# Editing a nanobody against a Phaeodactylibacter FMN-binding protein

Target sequence: MERFDNPDKFLHDAWHLLIKAAIKRKGDYQKPSVATIDTDGFARQRVIVLREVDLQNRQLTFFTDARSPKVGDLRNHPYLSCLFWDERKKVQIRMNGKTILEQGSESCRQYWDRLPVQGRSSYAALSAPGTPQKTDNVPLPDHWHDEMDLQETAYAFEHFMVIRSQVYRADLLHLHHEGHQRAKFSYQDGAWAGSWVAP

Starting nanobody (VHH, 117 residues): EVQLVESGGGLVQPGGSLTLSCAASGFTVSSYVMAWYRQAPGKKRELVAFITRHGYIDYMDSVKGRFTISRDNAKNSVYLQMNSLRAEDTAVYYCAAILVLGEPDSWGQGTLVTVSS

Predicted structure:
């Protein structure tokens, strides 16, 4: 990937890379590492799937199980730190945002209605994520199968949650053989402000 | 019952123009990411242009400045205006409605564009 001419171009291209990753539903940027802070003040991280990007509103959308420990973290401390890395491009994108958790809304219903049975299975599990169990499989109800009627999956919607992260800071790093580039940005008063910084 | 029907393909000389149309039924085009893909003989299907639910538009590099995607919600249709056509634009063009998850839910049958003297 060519070196960026200026910080604003770098930010513009970083946003567009994330939009394309969400649309193509593949590539390294689709599966960022995201961090929350637990009630004891320790960072917790996991890989999560980037579902949608709204550039106009600076919003990243993720799905989660409402029973997941990350939801408790975000209710107590509503900030999400996202790290995106592409091995081919050698571009790291970090975006920090304030979160809104949505459950049971019309918007949640619109996303849910587009999920196939297979995509709903995580939310149908009989136990919350992280619950101890004797087996290594997903604890789905006995009647669950990929060909079942979508209406029979409707009970799992109660566990479906949308995380929206409204990004207020970005930190972009490009590793390049002709010299590394790093730029930092903050969103203030309706505009991005940023500059080159030392890599 | 979801359907996407492409039209407007044909034979055109290099430098010429075509407008592809995609009529949708069974769903509302403004609720999806709508896209045009193309597949040339012996090549993989590639994303040409898309328009998101939020109105963001982008193109593959080789068509940028020559092609324009648009959406008409009243007609429940998506268009691809193709200008300054080149031989390498020869392909079957497909309209797609892209869900937030998984593969595109619906594809059209495709419309052939041939750019030749």
């Amino acid at each position: 990937m060519e070196r960026f001419d200026n910080p604003d171009k770098f930010l513009h291209d970083a946003w567009h890379l994330l939009i394309k990753a969400a649309i193509k539903r593949k590539g390294d940027y689709q599966k960022p590492s995201v961090a929350t802070i637990d009630t004891d003040g320790f960072a917790r991280q996991r890989v999560i799937v980037l579902r949608e990007v709204d550039l106009q509103n600076r919003q990243l959308t993720f799905f989660t199980d409402a029973r997941s420990p990350k939801v408790g973290d975000l209710r107590n401390h509503p900030y999400l730190s996202c790290l995106f890395w592409d091995e081919r491009k050698k571009v790291q994108i970090r975006m920090n945002g304030k979160t809104i958790l949505e459950q049971g809304s019309e918007s949640c219903r619109q996303y849910w209605d587009r999920l196939p049975v297979q995509g709903r299975s995580s939310y149908a599990a009989l136990s919350a994520p992280g619950t101890p169990q004797k087996t290594d499989n997903v604890p789905l109800p006995d009647h669950w199968h990929d060909e079942m009627d979508l209406q029979e999956t409707a009970y799992a919607f109660e566990h479906f949650m949308v995380i929206r992260s409204q990004v207020y800071r970005a930190d972009l790093l490009h590793l390049h053989h002709e010299g590394h580039q790093r730029a930092k940005f903050s969103y203030q008063d309706g505009a991005w402000a940023g500059s080159w910084v030392a890599p | 019952e979801v359907q996407l029907v492409e039209s407007g393909g044909g034979l055109v000389q290099p430098g010429g123009s075509l407008t592809l149309s995609c009529a949708a039924s069974g769903f509302t085009v403004s609720s999806y990411v709508m896209a045009w893909y193309r597949q040339a003989p012996g090549k993989k299907r590639e994303l040409v242009a898309f328009i998101t639910r939020h109105g963001y538009i982008d193109y593959m590099d080789s068509v940028k400045g020559r092609f324009t995607i648009s959406r008409d919600n009243a007609k429940n249709s998506v268009y691809l205006q193709m200008n300054s056509l080149r031989a390498e634009d020869t392909a079957v063009y497909y309209c797609a409605a892209i869900l937030v998850l998984g593969e595109p839910d619906s594809w059209g049958q495709g419309t052939l564009v041939t750019v030749s003297s």

The target was a Phaeodactylibacter protein containing an FMN-binding domain of the pyridoxamine 5'-phosphate oxidase Alr4036 family, and the sequence may represent one domain of it. Residues are numbered sequentially along each chain, without an antibody scheme. All structures and outcomes here were computed, and none was measured in a lab.

The site on the target included a helical stretch (H16, I19, K20, I23 and K24) followed by loop residue R25, and a strand running from R51 to D54 followed by loop residues L55 and Q56. Strand residues F63 and R164, helical Y111 and R114, and loop residues L115 and P116 completed it.

In the starting model, the binder's V33 and F50 lay against target I23, while CDR2 residues R53 and D58 formed salt bridges with target E52 and K20, respectively. CDR3 reached the target's R25, F63, R114 and L115. Each variant was made from, and compared with, the best design so far, called the incumbent.

## H54F

Binder H54, in CDR2, rested against E52 and D54 on the target strand. The bottom line on H54F was improved predicted binding, and the variant became the incumbent.

The phenylalanine kept those contacts and also touched target V53. A slightly larger, nonpolar ring probably covered this part of the strand better, since even acidic residues offer carbon atoms to pack against.

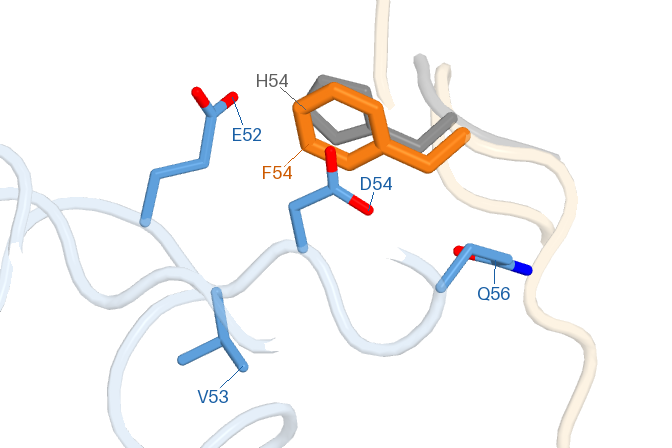
H54F beside target E52, V53, D54 and Q56, with the old side chain in gray, the new one in orange and target residues in blue. Each close-up shows one of several predicted models, with close polar atoms joined by dashes; some don't hold up in repeat predictions, and the text doesn't count them.

## R53S

Binder R53, in CDR2, made a salt bridge with target E52 and a hydrogen bond to target Y111. With serine there, the nanobody was predicted to bind far less strongly, and the incumbent stayed.

The variant could not be placed on the target with confidence. Serine is short and uncharged, so it presumably could replace neither interaction.

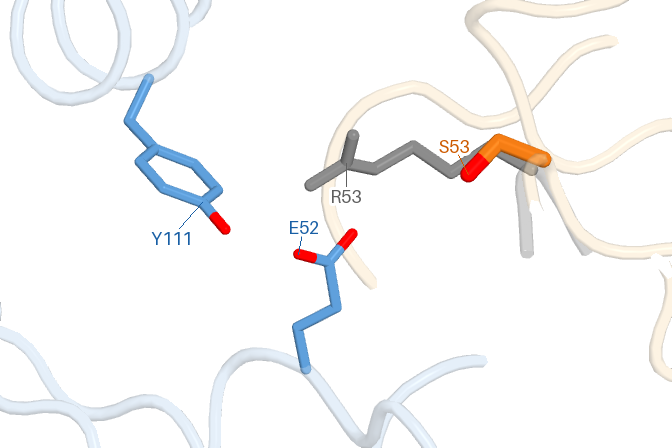
R53S, with the variant laid onto the earlier design's pose, beside target E52 and Y111.

## R53K and V100I

This variant put lysine in place of binder R53, the partner of target E52 and Y111, and isoleucine in place of CDR3 residue V100, which had a backbone hydrogen bond to target R25. The pair was expected to weaken binding and was not kept.

No reliable pose emerged. Lysine retains the charge but lacks arginine's broad hydrogen-bonding group, which may have mattered, although V100I could also have contributed.

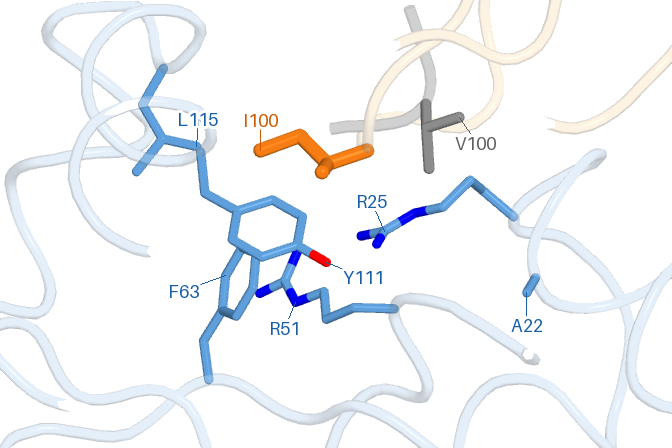
V100I among target A22, R25, R51, F63, Y111 and L115.

## Y56D

Binder Y56, in CDR2, hydrogen-bonded to target H16 and lay against target H16, I19 and L55. The edit raised predicted affinity by a large margin, and Y56D joined H54F in the incumbent.

The aspartate still touched target I19 and L55, gave up H16, and gained a hydrogen bond to the L55 backbone. A short hydrogen-bond acceptor may have fitted this spot better than a bulky ring. It also sat near the like charge of target D54, so the contacts only partly explained the size of the gain.

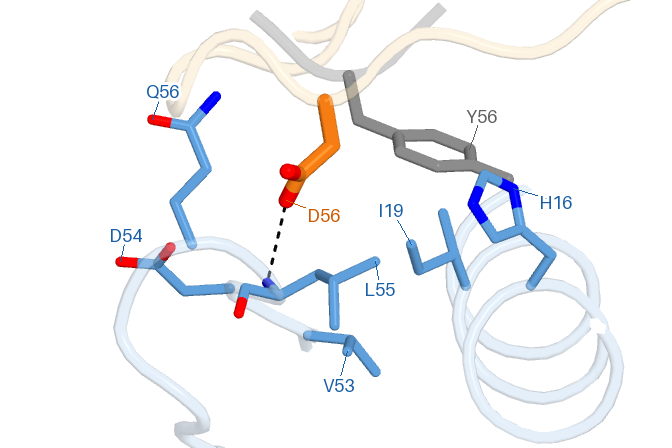
Y56D with target H16, I19, V53, D54, L55 and Q56.

## F50Y

Binder F50, in CDR2, covered I19, K20 and I23 on the target helix. On balance, F50Y left predicted binding about the same, and the incumbent kept phenylalanine.

Tyrosine preserved the packing and added a hydrogen bond to target H16. Meanwhile, binder D58 lost its own hydrogen bond to H16 and its salt bridge with target K20, so the gain and losses may have cancelled.

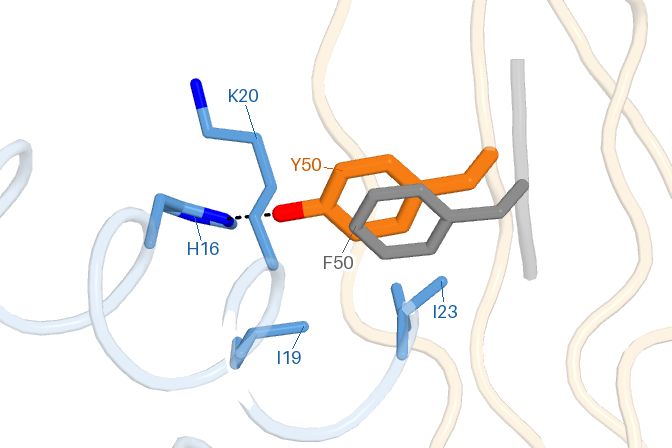
F50Y against target H16, I19, K20 and I23.

## F54N

Binder F54 lay across target E52, V53 and D54 and had a backbone hydrogen bond to target Q56. Edited to asparagine, the binder was predicted to hold the target much less strongly, so F54 stayed.

Asparagine kept the backbone bond and both touched and hydrogen-bonded to target D54, but no longer reached E52 or V53. A new polar bond was apparently a poor substitute for the ring's broad surface.

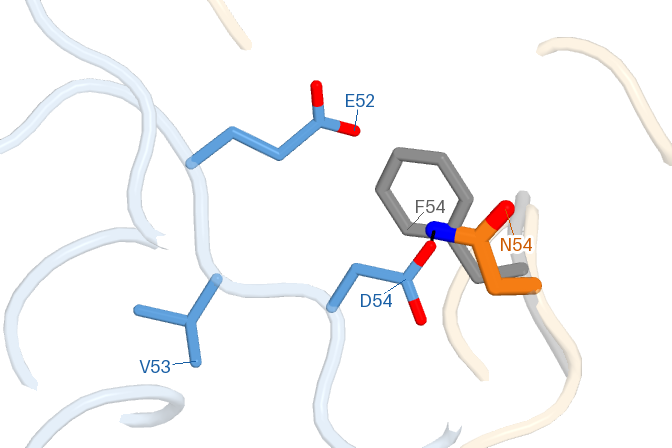
F54N next to target E52, V53 and D54.

## D56G and G102E

Binder D56 touched target I19 and L55 and bonded to the L55 backbone, whereas G102, in CDR3, had no consistent target contact. Together, D56G and G102E were expected to weaken binding greatly, and neither was carried forward.

Glycine at 56 made no lasting contact, and binder F54 lost its backbone bond to target Q56. The new glutamate formed a salt bridge with target R51 and touched P116, while binder E103 gained a backbone bond to target R25. The CDR2 losses plausibly outweighed these gains, but neither edit was tested alone.

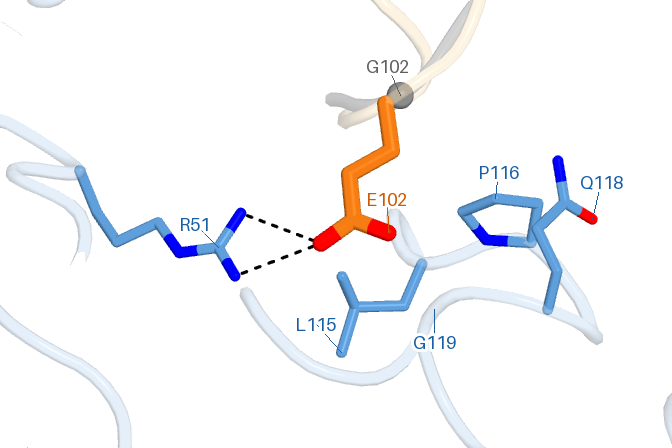
G102E near target R51, L115, P116, Q118 and G119.

## R53Y and D58E

Binder R53 engaged target E52 and Y111, close to the positive charges of target R114 and R164. Binder D58 touched and hydrogen-bonded to target H16 and paired with K20. Editing them to tyrosine and glutamate sharply lowered predicted affinity, and the incumbent stood.

The variant had no dependable pose. Removing the charge at 53 or lengthening the acid at 58 could each have disrupted a salt bridge.

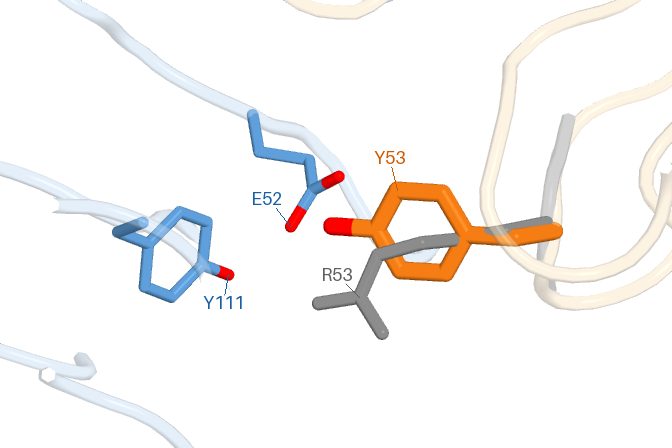
R53Y, with the variant superimposed on the earlier design's pose, near target E52 and Y111.

## F54K

Lysine replaced binder F54, whose ring spanned target E52, V53 and D54. The result was much poorer predicted binding, and the edit was dropped.

The lysine touched only target D54 and formed no salt bridge with either acid, although binder L101 picked up a contact with target Y111. This patch seemed to reward a flat packing surface more than an opposite charge.

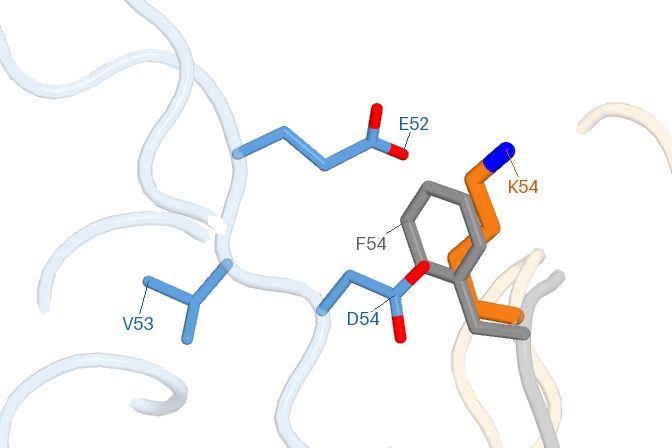
F54K alongside target E52, V53 and D54.

## V100Q and L101F

In the incumbent's CDR3, V100 touched target P116, while L101 lay against target F63, R114 and L115 and had a backbone hydrogen bond to R25. With glutamine and phenylalanine in their places, the nanobody was predicted to bind more strongly. Both edits entered the incumbent, alongside H54F and Y56D.

F101 kept the leucine's packing partners, added target R51 and Y111, and made a backbone-to-backbone hydrogen bond with R114. Backbone bonding to target R25 passed to binder Q100 and G102. The larger ring probably filled the space more completely, though this variant alone could not apportion the credit.

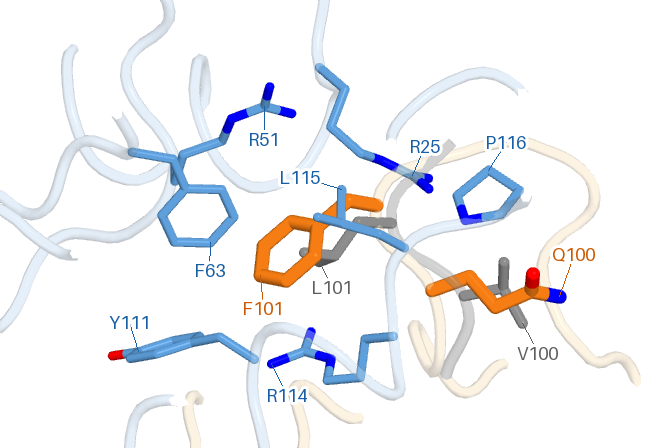
L101F and V100Q among target R25, R51, F63, Y111, R114, L115 and P116.

## F54H

This edit restored the starting histidine at binder position 54, where phenylalanine covered target E52, V53 and D54. It was expected to weaken binding, and the incumbent was retained.

Histidine touched and hydrogen-bonded to both target acids and kept the backbone bond to target Q56, but missed V53. Binder Q100 and G102 also lost their backbone bonds to target R25, and binder D105 its salt bridge to it. Nonpolar coverage again appeared to be worth more than added hydrogen bonds.

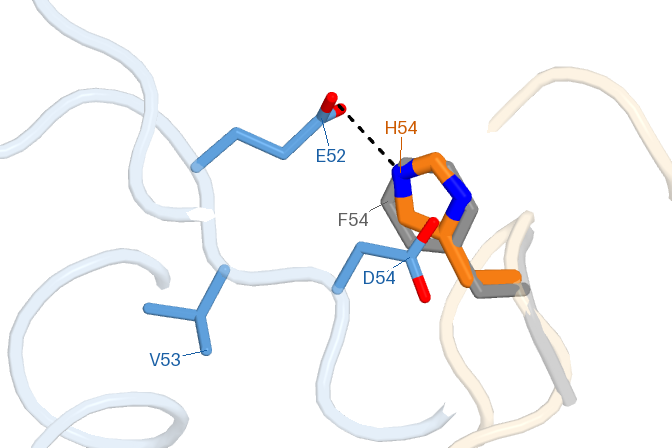
F54H beside target E52, V53 and D54.

## I98L and G102S

In CDR3, I98 touched target I23 and had a backbone hydrogen bond to target R114, and G102 had one to target R25. Leucine and serine at these positions kept predicted affinity roughly unchanged and were not adopted.

The earlier contacts persisted, with leucine also touching target R25 and serine touching target P116. These modest additions apparently contributed little overall.

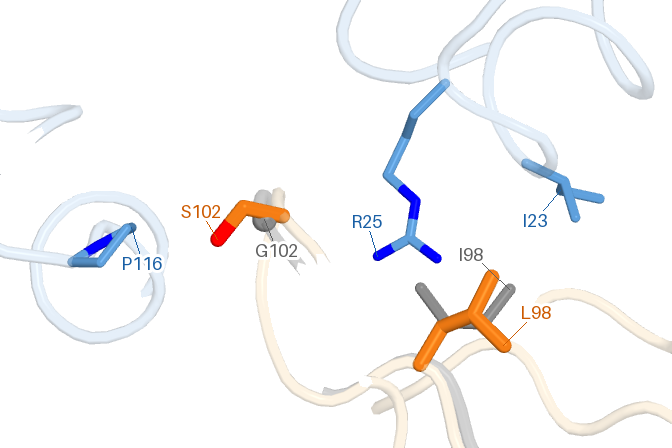
I98L and G102S with target I23, R25 and P116.

## D58Q

Binder D58 rested on target H16, hydrogen-bonded to it and formed a salt bridge with target K20. The bottom line on D58Q was far poorer predicted binding, so aspartate remained.

Glutamine still touched target H16, now bonding to its backbone, but the salt bridge was gone. Binder D56 also lost its packing against target L55, and binder Q100 and G102 their backbone bonds to target R25. The charge pair may have helped to seat the wider interface.

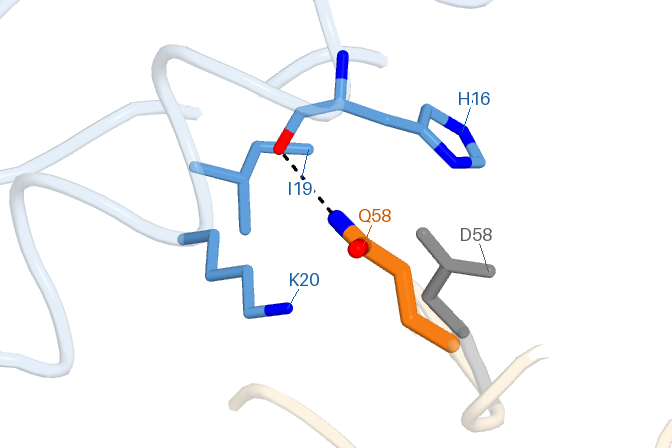
D58Q near target H16, I19 and K20.

## Y32D and F54W

Binder Y32, in CDR1, leaned on target R114, and binder F54 covered target E52, V53 and D54. Given aspartate and tryptophan there, the nanobody was predicted to bind much less strongly, and the incumbent did not change.

The aspartate formed a salt bridge with target R114, while tryptophan kept the phenylalanine's contacts and added a hydrogen bond to target D54. Binder I98 lost its backbone bond to R114. These contacts did not readily explain so large a drop, and either edit could have been responsible.

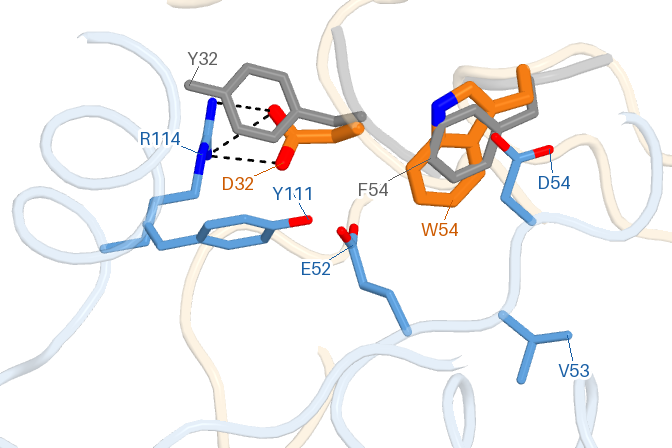
F54W and Y32D with target E52, V53, D54, Y111 and R114.

## F101I

Binder F101 sat among target R51, F63, Y111, R114 and L115. Isoleucine was expected to weaken binding, and phenylalanine was kept.

The smaller, branched side chain reached only target F63 and R114, and the backbone bond to R114 disappeared. So did the links from binder Q100, G102 and D105 to target R25. This suggested that the ring both filled space and helped to position CDR3.

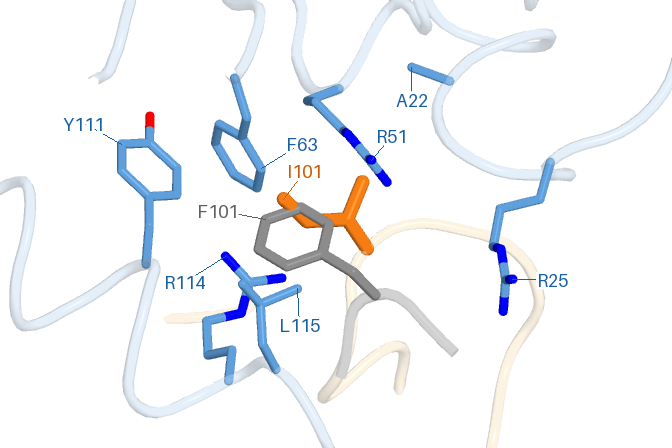
F101I among target A22, R25, R51, F63, Y111, R114 and L115.

## Y32H and D56E

Binder Y32 lay against target R114, and binder D56 touched target I19 and L55 and bonded to the L55 backbone. Histidine and glutamate at these positions lowered predicted affinity substantially and were discarded.

Glutamate reproduced the aspartate's contacts, but histidine only grazed target R114. Binder I98 lost its backbone bond to R114, binder Q100 and D105 lost their links to target R25, and framework residue L47 gained a contact with target K24. The smaller ring or the longer acid may have shifted the nanobody, but their effects were not separated.

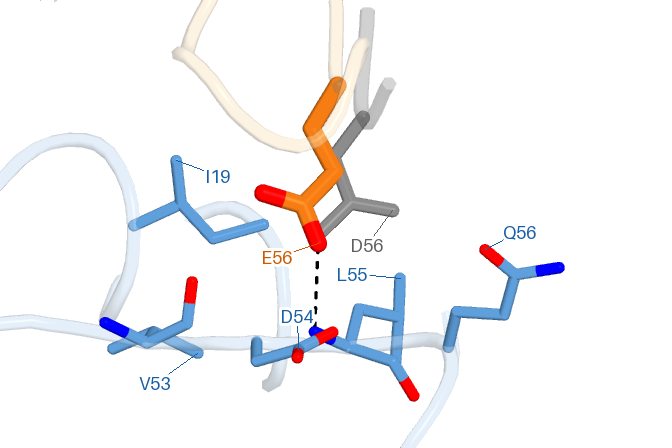
D56E beside target I19, V53, D54, L55 and Q56.

## R53Y

Tyrosine replaced binder R53, which paired with target E52 and hydrogen-bonded to Y111 near the like charge of target R164. The outcome was much poorer predicted binding, and arginine stayed.

No pose could be assigned confidently. Tyrosine cannot supply the salt bridge, and its rigid ring may have fitted poorly. This edit alone could have accounted for the earlier drop with R53Y and D58E, leaving the effect of D58E unknown.

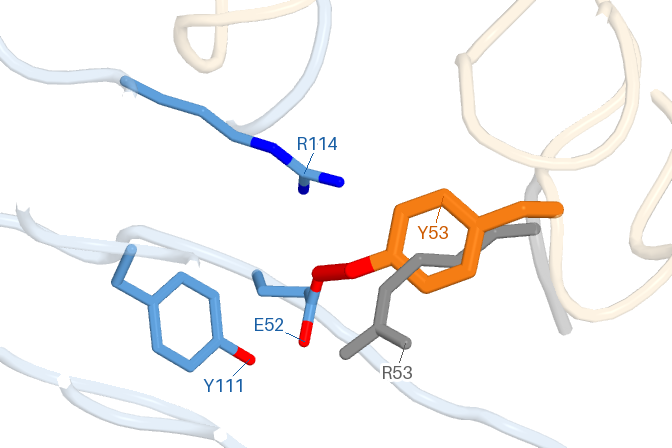
R53Y near target E52, Y111 and R114.

## The final design: H54F, Y56D, V100Q and L101F

The best design overall was: EVQLVESGGGLVQPGGSLTLSCAASGFTVSSYVMAWYRQAPGKKRELVAFITRFGDIDYMDSVKGRFTISRDNAKNSVYLQMNSLRAEDTAVYYCAAILQFGEPDSWGQGTLVTVSS

It was predicted to bind far better than the starting nanobody, and its interface was modelled with confidence.

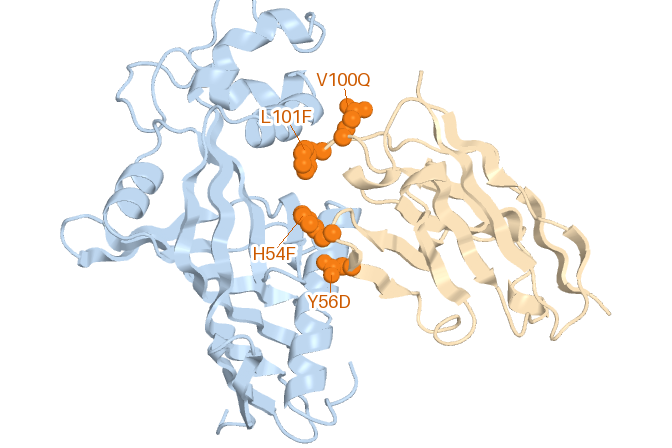
The whole final complex, with the target in pale blue, the binder in pale orange and the side chains that differ from the start as orange spheres.

## What this target wants from a binder

In CDR2, the predictions favored arginine at 53, facing target E52 and Y111, and aspartate at 58, facing target H16 and K20. Between them, they favored phenylalanine at 54 across the target strand and aspartate at 56 bonded to the backbone of target L55. Either phenylalanine or tyrosine served at binder position 50, against the target helix.

In CDR3, they favored phenylalanine at 101, reaching target R51, F63, Y111, R114 and L115, in a loop that kept its bonds to target R25 and R114. Binder Q100 accompanied that ring, though its own contribution was not isolated, and leucine at 98 with serine at 102 was tolerated.

The predictions argued against replacing binder R53, neutralizing D58, putting polar or charged side chains at 54, or trading the ring at 101 for isoleucine. Edits to binder Y32, tryptophan at 54, and glycine or glutamate at 56 appeared only in unfavorable pairs, so the evidence against each was weaker. New salt bridges and hydrogen bonds did not reliably improve predicted binding, particularly when established contacts were lost elsewhere.